# Tuning an antibody Fv against a HicB family protein

The target was a HicB family protein from Comamonadaceae: MPAVHEAREIVVNVYYSQEARGFWAESPDLNGLAASGDTRAEVEQEARWAAETIYEYQGRGEPPNLVFRDAKISEE

The starting Fv, numbered sequentially along each chain, was: VH: QVQLTESGPGLVAPSQSLSITCTVSGFSLTDYRVHWVRQPPGKGLEWLVVISRDGGKYYNSALKSRLSISKDNSKSQVFLKMNSLQTDDTAMYYCARFSGHSYWGQGTTLTVSS VL: DIELTQSPATLSVTPGDSVSLSCRASQSIYFFLHWYQQKSHESPRLLIKYVLQLMSGIPSRFSGSGSGTDFTLSINSVETEDFGMYFCQQDNLEYATFGGGTKLEIK

Computed backbone of the complex, before any changes:
């Protein structure tokens, strides 16, 4: 199957929980992407696997690069 | 290869204390948290306690007064203690790492009986 | 503390049937809900992580859905190796909670 779109980035928001001393992630660009981990490296690896899994089920080939951003839950 | 192995006393009398050890390999306790979970015969899974990579501890609120957890990072060992055992503490006791593919030991059976 | 309620407690089915297992959380846990299978005399096995993410080596007849407080594990065309216990789990990085389990048994 030929590629039908150019490489684009999927934003992954990474949150740190000070209470748990761990990380979790979600993405506004890929519905259903979720990950957590004890280290930043782990949560990023988990997010990559999640994106690959979602793309495989959707028949879309390999996912584009993920862009990891530090994020905070609403400050209100 | 991630592995966890539980080692405990098997049989304990009521009112005594449980001490069990989880030995891990394939990962460092400075990087990952380790949980304890028990399962009474024929029943469901009950989460007990976790020790985080930095030594932080979180307990099942119903059991907190009887539980303690510690670890020795250099020996790759996590230690669980439970005081004031009663017969309903009879269960399979597991240690586990939930990150990744969720890695569990094979469990060690504790029987609390007179 | 977050509680997880699984229903039904027991499902009796014939191989080839399709089934759904329910897990309800006492408060929102977003997508941080996982599903385990446990067969007799074995440790639990992770089937699905984060509601939707089927683990490597798990058959595609398993799927998950839901968000927030209501979650479902579906098995399309149950096979004989699928009989056993199923548990949902939340893990908010501070503590974990397991549901009471659903026993899937042959009718």
């Amino acid at each position: 199957m030929p590629a039908v779109h150019e490489a684009r980035e999927i934003v992954v928001n990474v949150y740190y929980s000070q209470e748990a001393r761990g990380f979790w992630a979600e993405s506004p660009d890929l519905n259903g992407l979720a990950a957590s981990g004890d280290t930043r490296a782990e949560v990023e690896q988990e997010a990559r696997w999640a994106a690959e899994t979602i793309y495989e089920y959707q028949g879309r080939g390999e996912p584009p690069n993920l862009v990891f951003r530090d994020a905070k839950i609403s400050e209100e | 290869q991630v592995q966890l192995t539980e080692s405990g006393p098997g049989l304990v009398a009521p009112s005594q204390s449980l001490s069990i050890t989880c030995t891990v390999s394939g990962f460092s306790l400075t990087d990952y948290r380790v949980h304890w979970v028990r399962q009474p015969p024929g029943k469901g899974l009950e989460w007990l306690v976790v020790i985080s990579r930095d030594g932080g501890k979180y307990y099942n609120s119903a059991l907190k007064s009887r539980l303690s957890i510690s670890k020795d990072n250099s020996k790759s060992q996590v230690f669980l203690k439970m005081n004031s055992l009663q017969t309903d503490d009879t269960a399979m006791y597991y240690c586990a790492r939930f990150s990744g593919h969720s890695y569990w030991g094979q469990g060690t059976t504790l029987t609390v009986s007179s | 503390d977050i509680e997880l309620t699984q229903s039904p407690a027991t499902l009796s089915v014939t191989p080839g049937d399709s089934v759904s297992l329910s897990c309800r959380a006492s408060q929102s846990i977003y997508f941080f809900l996982h599903w385990y299978q446990q067969k007799s005399h074995e440790s639990p096995r992770l089937l699905i992580k984060y509601v939707l993410q089927l683990m490597s080596g798990i058959p595609s007849r398993f799927s998950g859905s839901g968000s927030g407080t209501d979650f479902t594990l579906s098995i399309n065309s149950v096979e004989t190796e699928d009989f056993g216990m199923y548990f949902c789990q939340q893990d908010n990085l501070e503590y974990a909670t397991f549901g009471g389990g659903t026993k899937l048994e042959i009718k």

Every structure and binding outcome here came from computation, not measurement.

## The loop around Ala20 and the helix at Glu42

The first design put phenylalanine in place of VH Tyr58 and aspartate in place of VL Leu93, and predicted binding was far lower. Tyr58 had hydrogen-bonded to the backbone of the target's Glu19, while Leu93 lay against its Ala20, Gly22, Phe23 and Ser36. The variant could not be placed reliably. Losing a hydroxyl or charging a nonpolar contact could each have hurt. The starting Fv remained the template, the best design so far and the basis for new swaps.

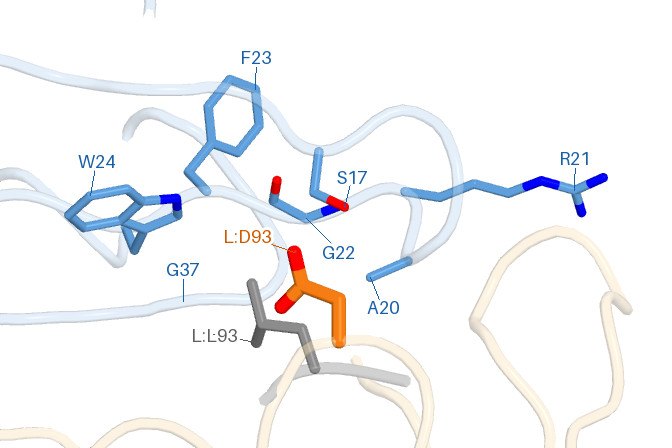
Aspartate in place of VL Leu93 near the target's Ala20 and Phe23, overlaid on the template's pose, with the old side chain gray, the new one orange and target residues blue. Dashes in these pictures mark polar contacts in a single prediction; the text follows the consensus of the predictions, so the two can differ.

With leucine in place of VH Gly100, modelled binding went down. The glycine had only grazed the target's helical Glu42 and Glu46, and the variant's position became uncertain. A bulky, greasy side chain may have fitted poorly beside those acids.

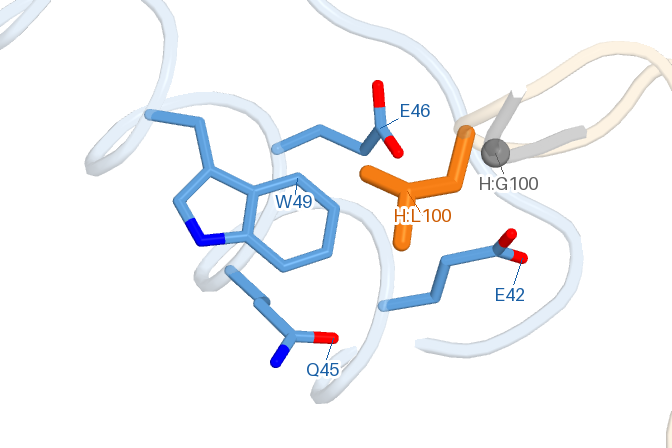
Leucine in place of VH Gly100 near the target's Glu42 and Glu46, overlaid on the template's pose.

## Around Arg21 and Asp38

Glutamate in place of both VH Arg33 and VH Asp54 made for a much worse predicted binder. Arg33 had formed a salt bridge with the target's Asp38 and hydrogen-bonded to the backbone of Ala20 and Arg21, while Asp54 rested against Arg21. No dependable complex emerged. Reversing the charge facing Asp38 was a plausible cause, though the second swap could have contributed.

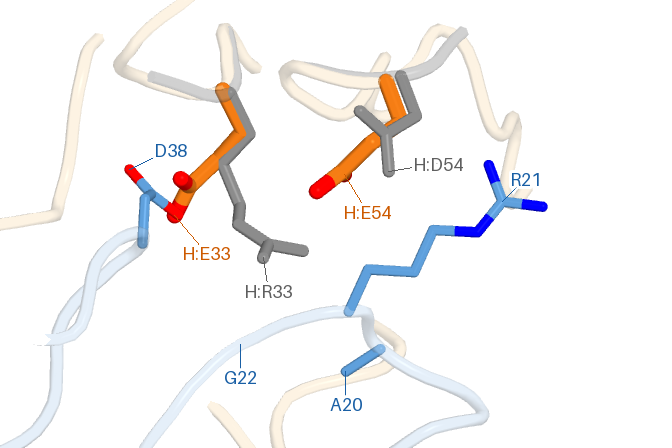
Glutamates in place of VH Arg33 and Asp54 near the target's Arg21 and Asp38, overlaid on the template's pose.

For serine in place of VH Arg33 with leucine in place of VL Phe32, computed binding was much lower. Serine could not supply the salt bridge, and leucine removed a ring that had lain against the target's Trp24, Ala34 and Ala35. With no trustworthy arrangement to inspect, either loss might have mattered.

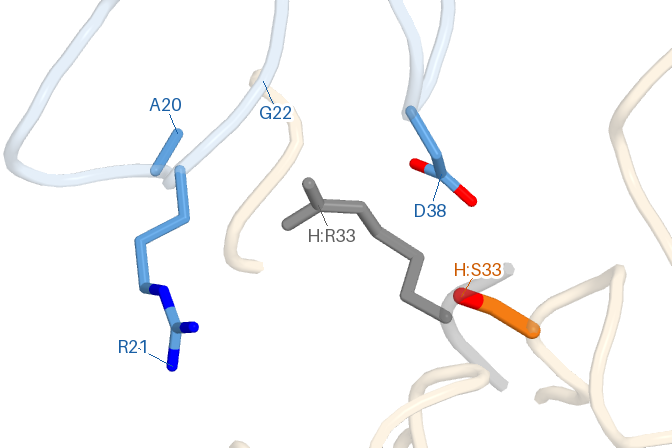
Serine in place of VH Arg33 near the target's Arg21 and Asp38.

When glycine replaced VH Arg33 and leucine replaced VH Gly56, predicted binding fell sharply. Gly56 had only brushed the target's Arg21, so leucine added bulk at the margin just as the arginine side chain disappeared. The model could not settle on a complex, and missing charge and crowding were both possible reasons.

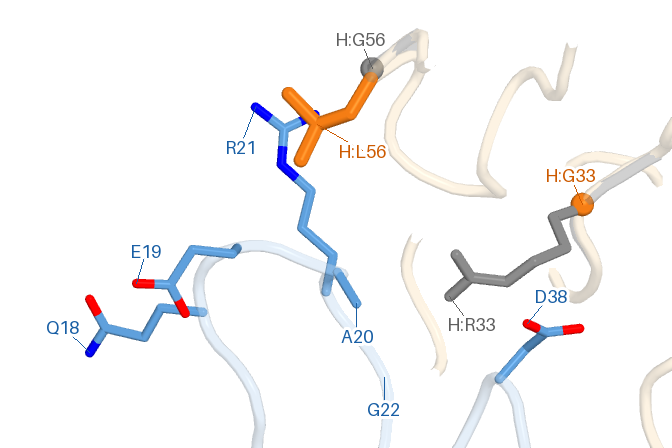
Glycine in place of VH Arg33 and leucine in place of VH Gly56 near the target's Arg21 and Asp38, overlaid on the template's pose.

## The CDR3 loops

Lysine in place of VL Leu93 made for a worse binder in the prediction. The leucine's contacts around the target's Ala20 and Phe23 gave way to an uncertain placement. This swap came alone, and since aspartate had also appeared in a weaker design, the patch probably preferred a nonpolar side chain to either charge.

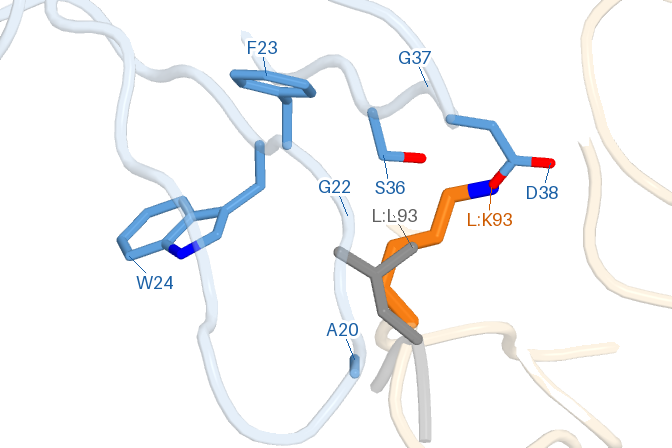
Lysine in place of VL Leu93 near the target's Ala20, Gly22 and Phe23.

For valine in place of VH Ser99 with alanine in place of VL Asn92, expected binding was far lower. Ser99 had hydrogen-bonded to the target's Glu42, which valine's side chain could not do, and Asn92 had only skimmed Ala20. The lost hydroxyl was the likelier explanation, but the swaps were not separated and the complex was poorly defined.

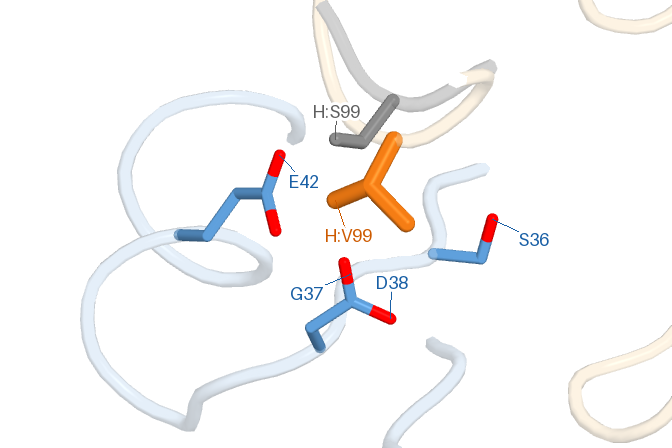
Valine in place of VH Ser99 near the target's Glu42, overlaid on the template's pose.

With alanine in place of VH Arg33 and lysine in place of VH Ser99, modelled binding dropped steeply. The pair removed the charge facing the target's Asp38 and introduced one near Glu42. Lysine might have paired with that glutamate, but no convincing complex formed. The starting Fv was still the template.

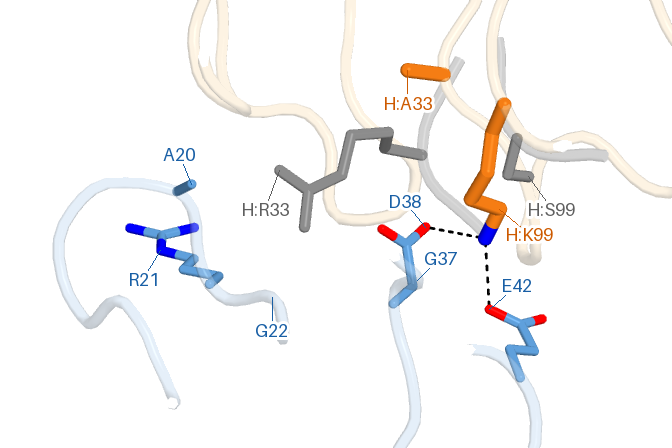
Lysine in place of VH Ser99 and alanine in place of VH Arg33 near the target's Asp38 and Glu42.

## The CDR2 loops and their neighbors

Tryptophan in place of VH Asp54 with phenylalanine in place of VL Tyr50 made for a far better predicted binder, which became the template. Where aspartate had touched the target's Arg21, the broad tryptophan ring covered Ala20 as well. Phe50 stayed against the target's Ala34 to Ser36 strand but gave up tyrosine's hydrogen bonds to Ser36.

The Fv also shifted. VH Arg53 reached the target's Thr39, the VH Gly100 backbone hydrogen-bonded to Glu46, and VL Tyr30 met Trp24. Contacts were lost between VH Tyr32 and the target's Asp38, VH Arg33 and the Arg21 backbone, and VL Leu93 and Gly22. The gain may have reflected this reseating, and neither swap could take sole credit.

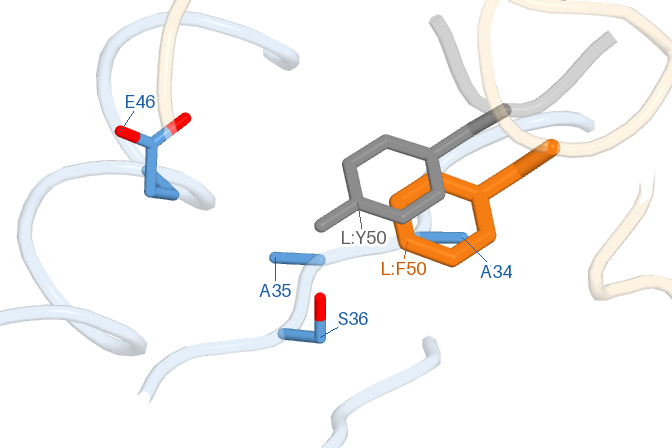
Phenylalanine in place of VL Tyr50 beside the target's Ala34, Ala35 and Ser36.

For aspartate in place of both VL Ser56 and VL Glu94, computed binding was much lower. Ser56 had sat at the fringe of the target's Thr53 and Glu56, and Glu94 had rested on Glu19 and Ala20. The variant's placement was unreliable. A new acid near Glu56 may have been repelled, or the shorter residue at 94 may have lost its reach.

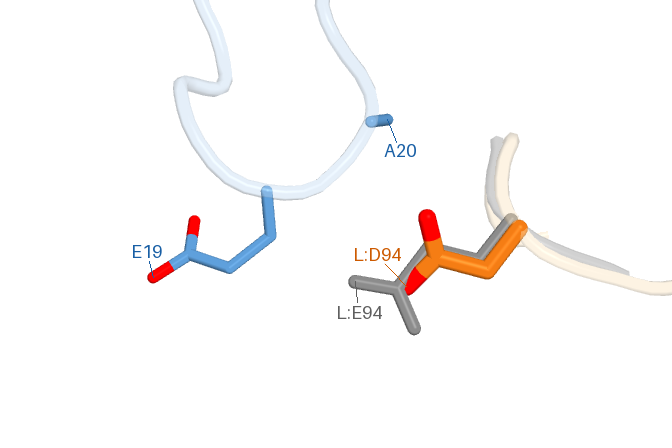
Aspartate in place of VL Glu94 near the target's Glu19 and Ala20, overlaid on the template's pose.

With serine in place of VH Arg53, predicted binding went up, and this design became the template. Arginine had touched the target's Asp38 and Thr39 and hydrogen-bonded to the Asp38 backbone, without forming a salt bridge. Serine let go of Thr39 but bonded to Asp38 through both its backbone and its side chain. A small, well-placed donor apparently suited this spot better than a long positive one.

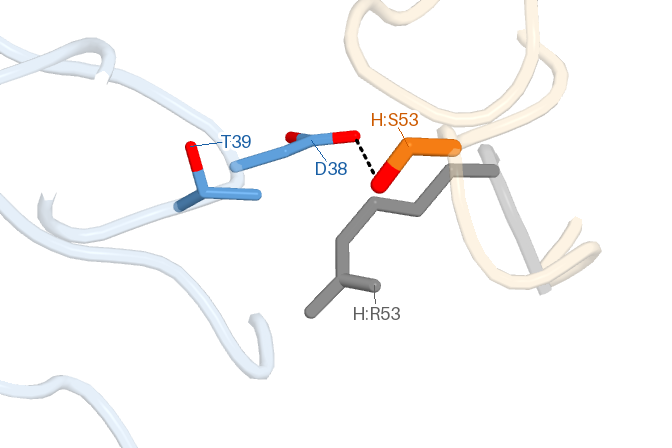
Serine in place of VH Arg53 beside the target's Asp38 and Thr39.

Restoring tyrosine in place of VL Phe50 made for a worse modelled binder. Both rings lay against the target's Ala34 and Ala35, and tyrosine regained its hydrogen bonds to Ser36. Perhaps those bonds did not repay the cost of stripping water from the hydroxyl. This single swap supported keeping phenylalanine.

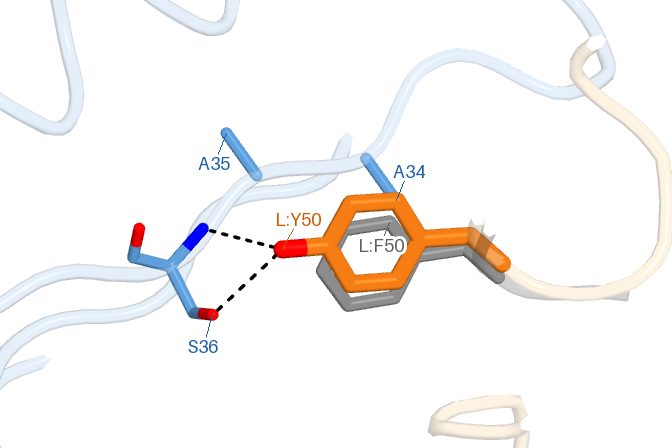
Tyrosine in place of VL Phe50 beside the target's Ala34, Ala35 and Ser36.

For glutamate in place of VH Ser53 with asparagine in place of VH Gly100, predicted binding was far lower. Ser53 had bonded to the target's Asp38 and the Gly100 backbone to Glu46, but the variant had no well-defined position. Glutamate probably repelled Asp38, and asparagine, like leucine earlier, may have been too large at 100.

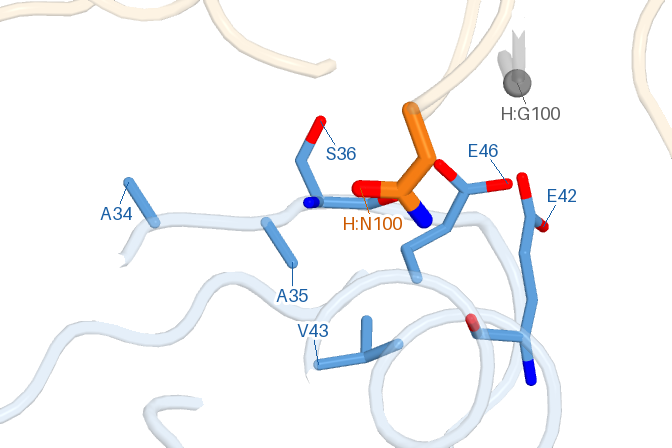
Asparagine in place of VH Gly100 near the target's Glu42 and Glu46, overlaid on the template's pose.

## Around Trp24

With tyrosine in place of VL Phe32, computed binding went down sharply. Either ring touched the target's Trp24, but neighboring VL Tyr30 lost its own contact with that residue. The hydroxyl may have disturbed the aromatic cluster, though the contacts did not fully explain so large a drop.

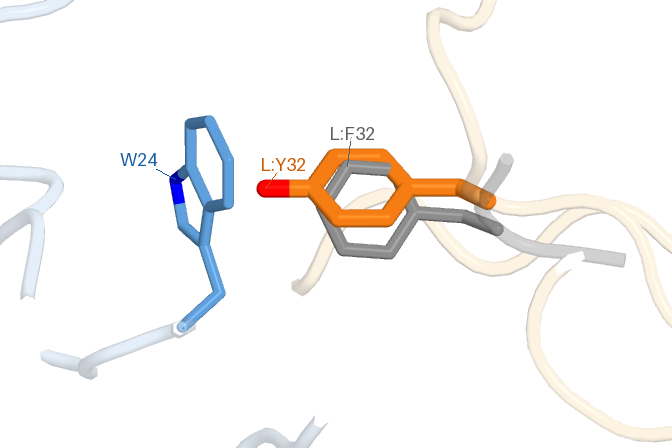
Tyrosine in place of VL Phe32 beside the target's Trp24.

Tryptophan in place of VH Tyr58 with valine in place of VL Leu93 made for a worse predicted binder. Trp58 traded the hydrogen bond to the target's Glu19 backbone for contact with Ala20, and VL Glu94 lost touch with Glu19. Val93 kept leucine's contact with Trp24 and added Ala20 and Gly22. The looser hold on Glu19 may have outweighed those additions.

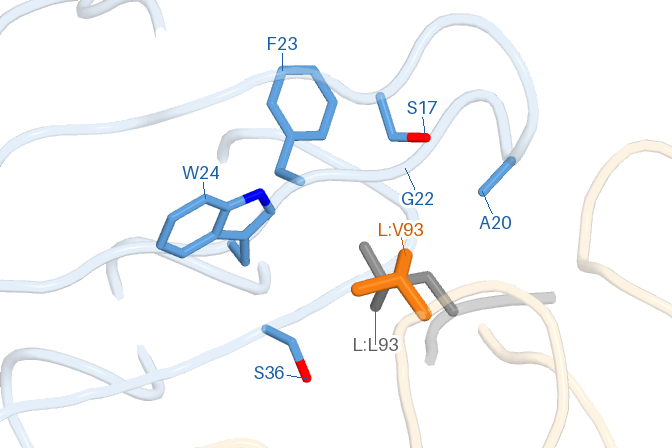
Valine in place of VL Leu93 near the target's Ala20, Gly22 and Trp24.

## The whole interface

The best design carried serine in place of VH Arg53, tryptophan in place of VH Asp54 and phenylalanine in place of VL Tyr50. It was predicted to bind far better than the starting Fv, with a confidently modelled interface.

Its sequence was: VH: QVQLTESGPGLVAPSQSLSITCTVSGFSLTDYRVHWVRQPPGKGLEWLVVISSWGGKYYNSALKSRLSISKDNSKSQVFLKMNSLQTDDTAMYYCARFSGHSYWGQGTTLTVSS VL: DIELTQSPATLSVTPGDSVSLSCRASQSIYFFLHWYQQKSHESPRLLIKFVLQLMSGIPSRFSGSGSGTDFTLSINSVETEDFGMYFCQQDNLEYATFGGGTKLEIK

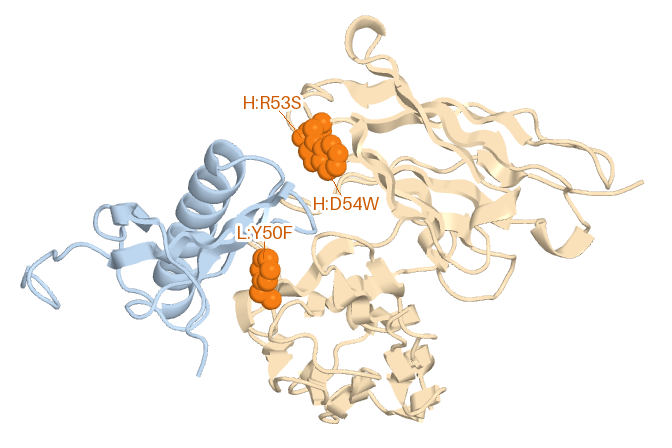
The final complex, with the target pale blue, the binder pale orange and side chains that differ from the start as orange spheres.

The predictions favored a positive charge and a small hydrogen-bond donor at the target's Asp38, supplied by VH Arg33 and Ser53. Every design lacking Arg33 fared far worse, although each carried a second swap. Around the target's Ala20 to Arg21 loop, they favored VH Trp54, never tested alone, and VH Tyr58 with its bond to Glu19.

Along the target's strands, the preference was for nonpolar side chains: VL Phe32 and Leu93 at Trp24, joined by Tyr30 and Phe31, and VL Phe50 at Ala34 and Ala35. At the target's Glu46, glycine suited VH 100, while VL Lys49 supplied a salt bridge. That lysine went untested, as did VL Leu54, Met55, Ile58 and Ser60, which met the target's Tyr57.

The predictions argued against hydroxyls on the rings at VL 32 and 50, charge at VL 93 and bulk at VH 100. Less certainly, since those swaps came in pairs, they also disfavored new acids facing the target's Asp38 or Glu56.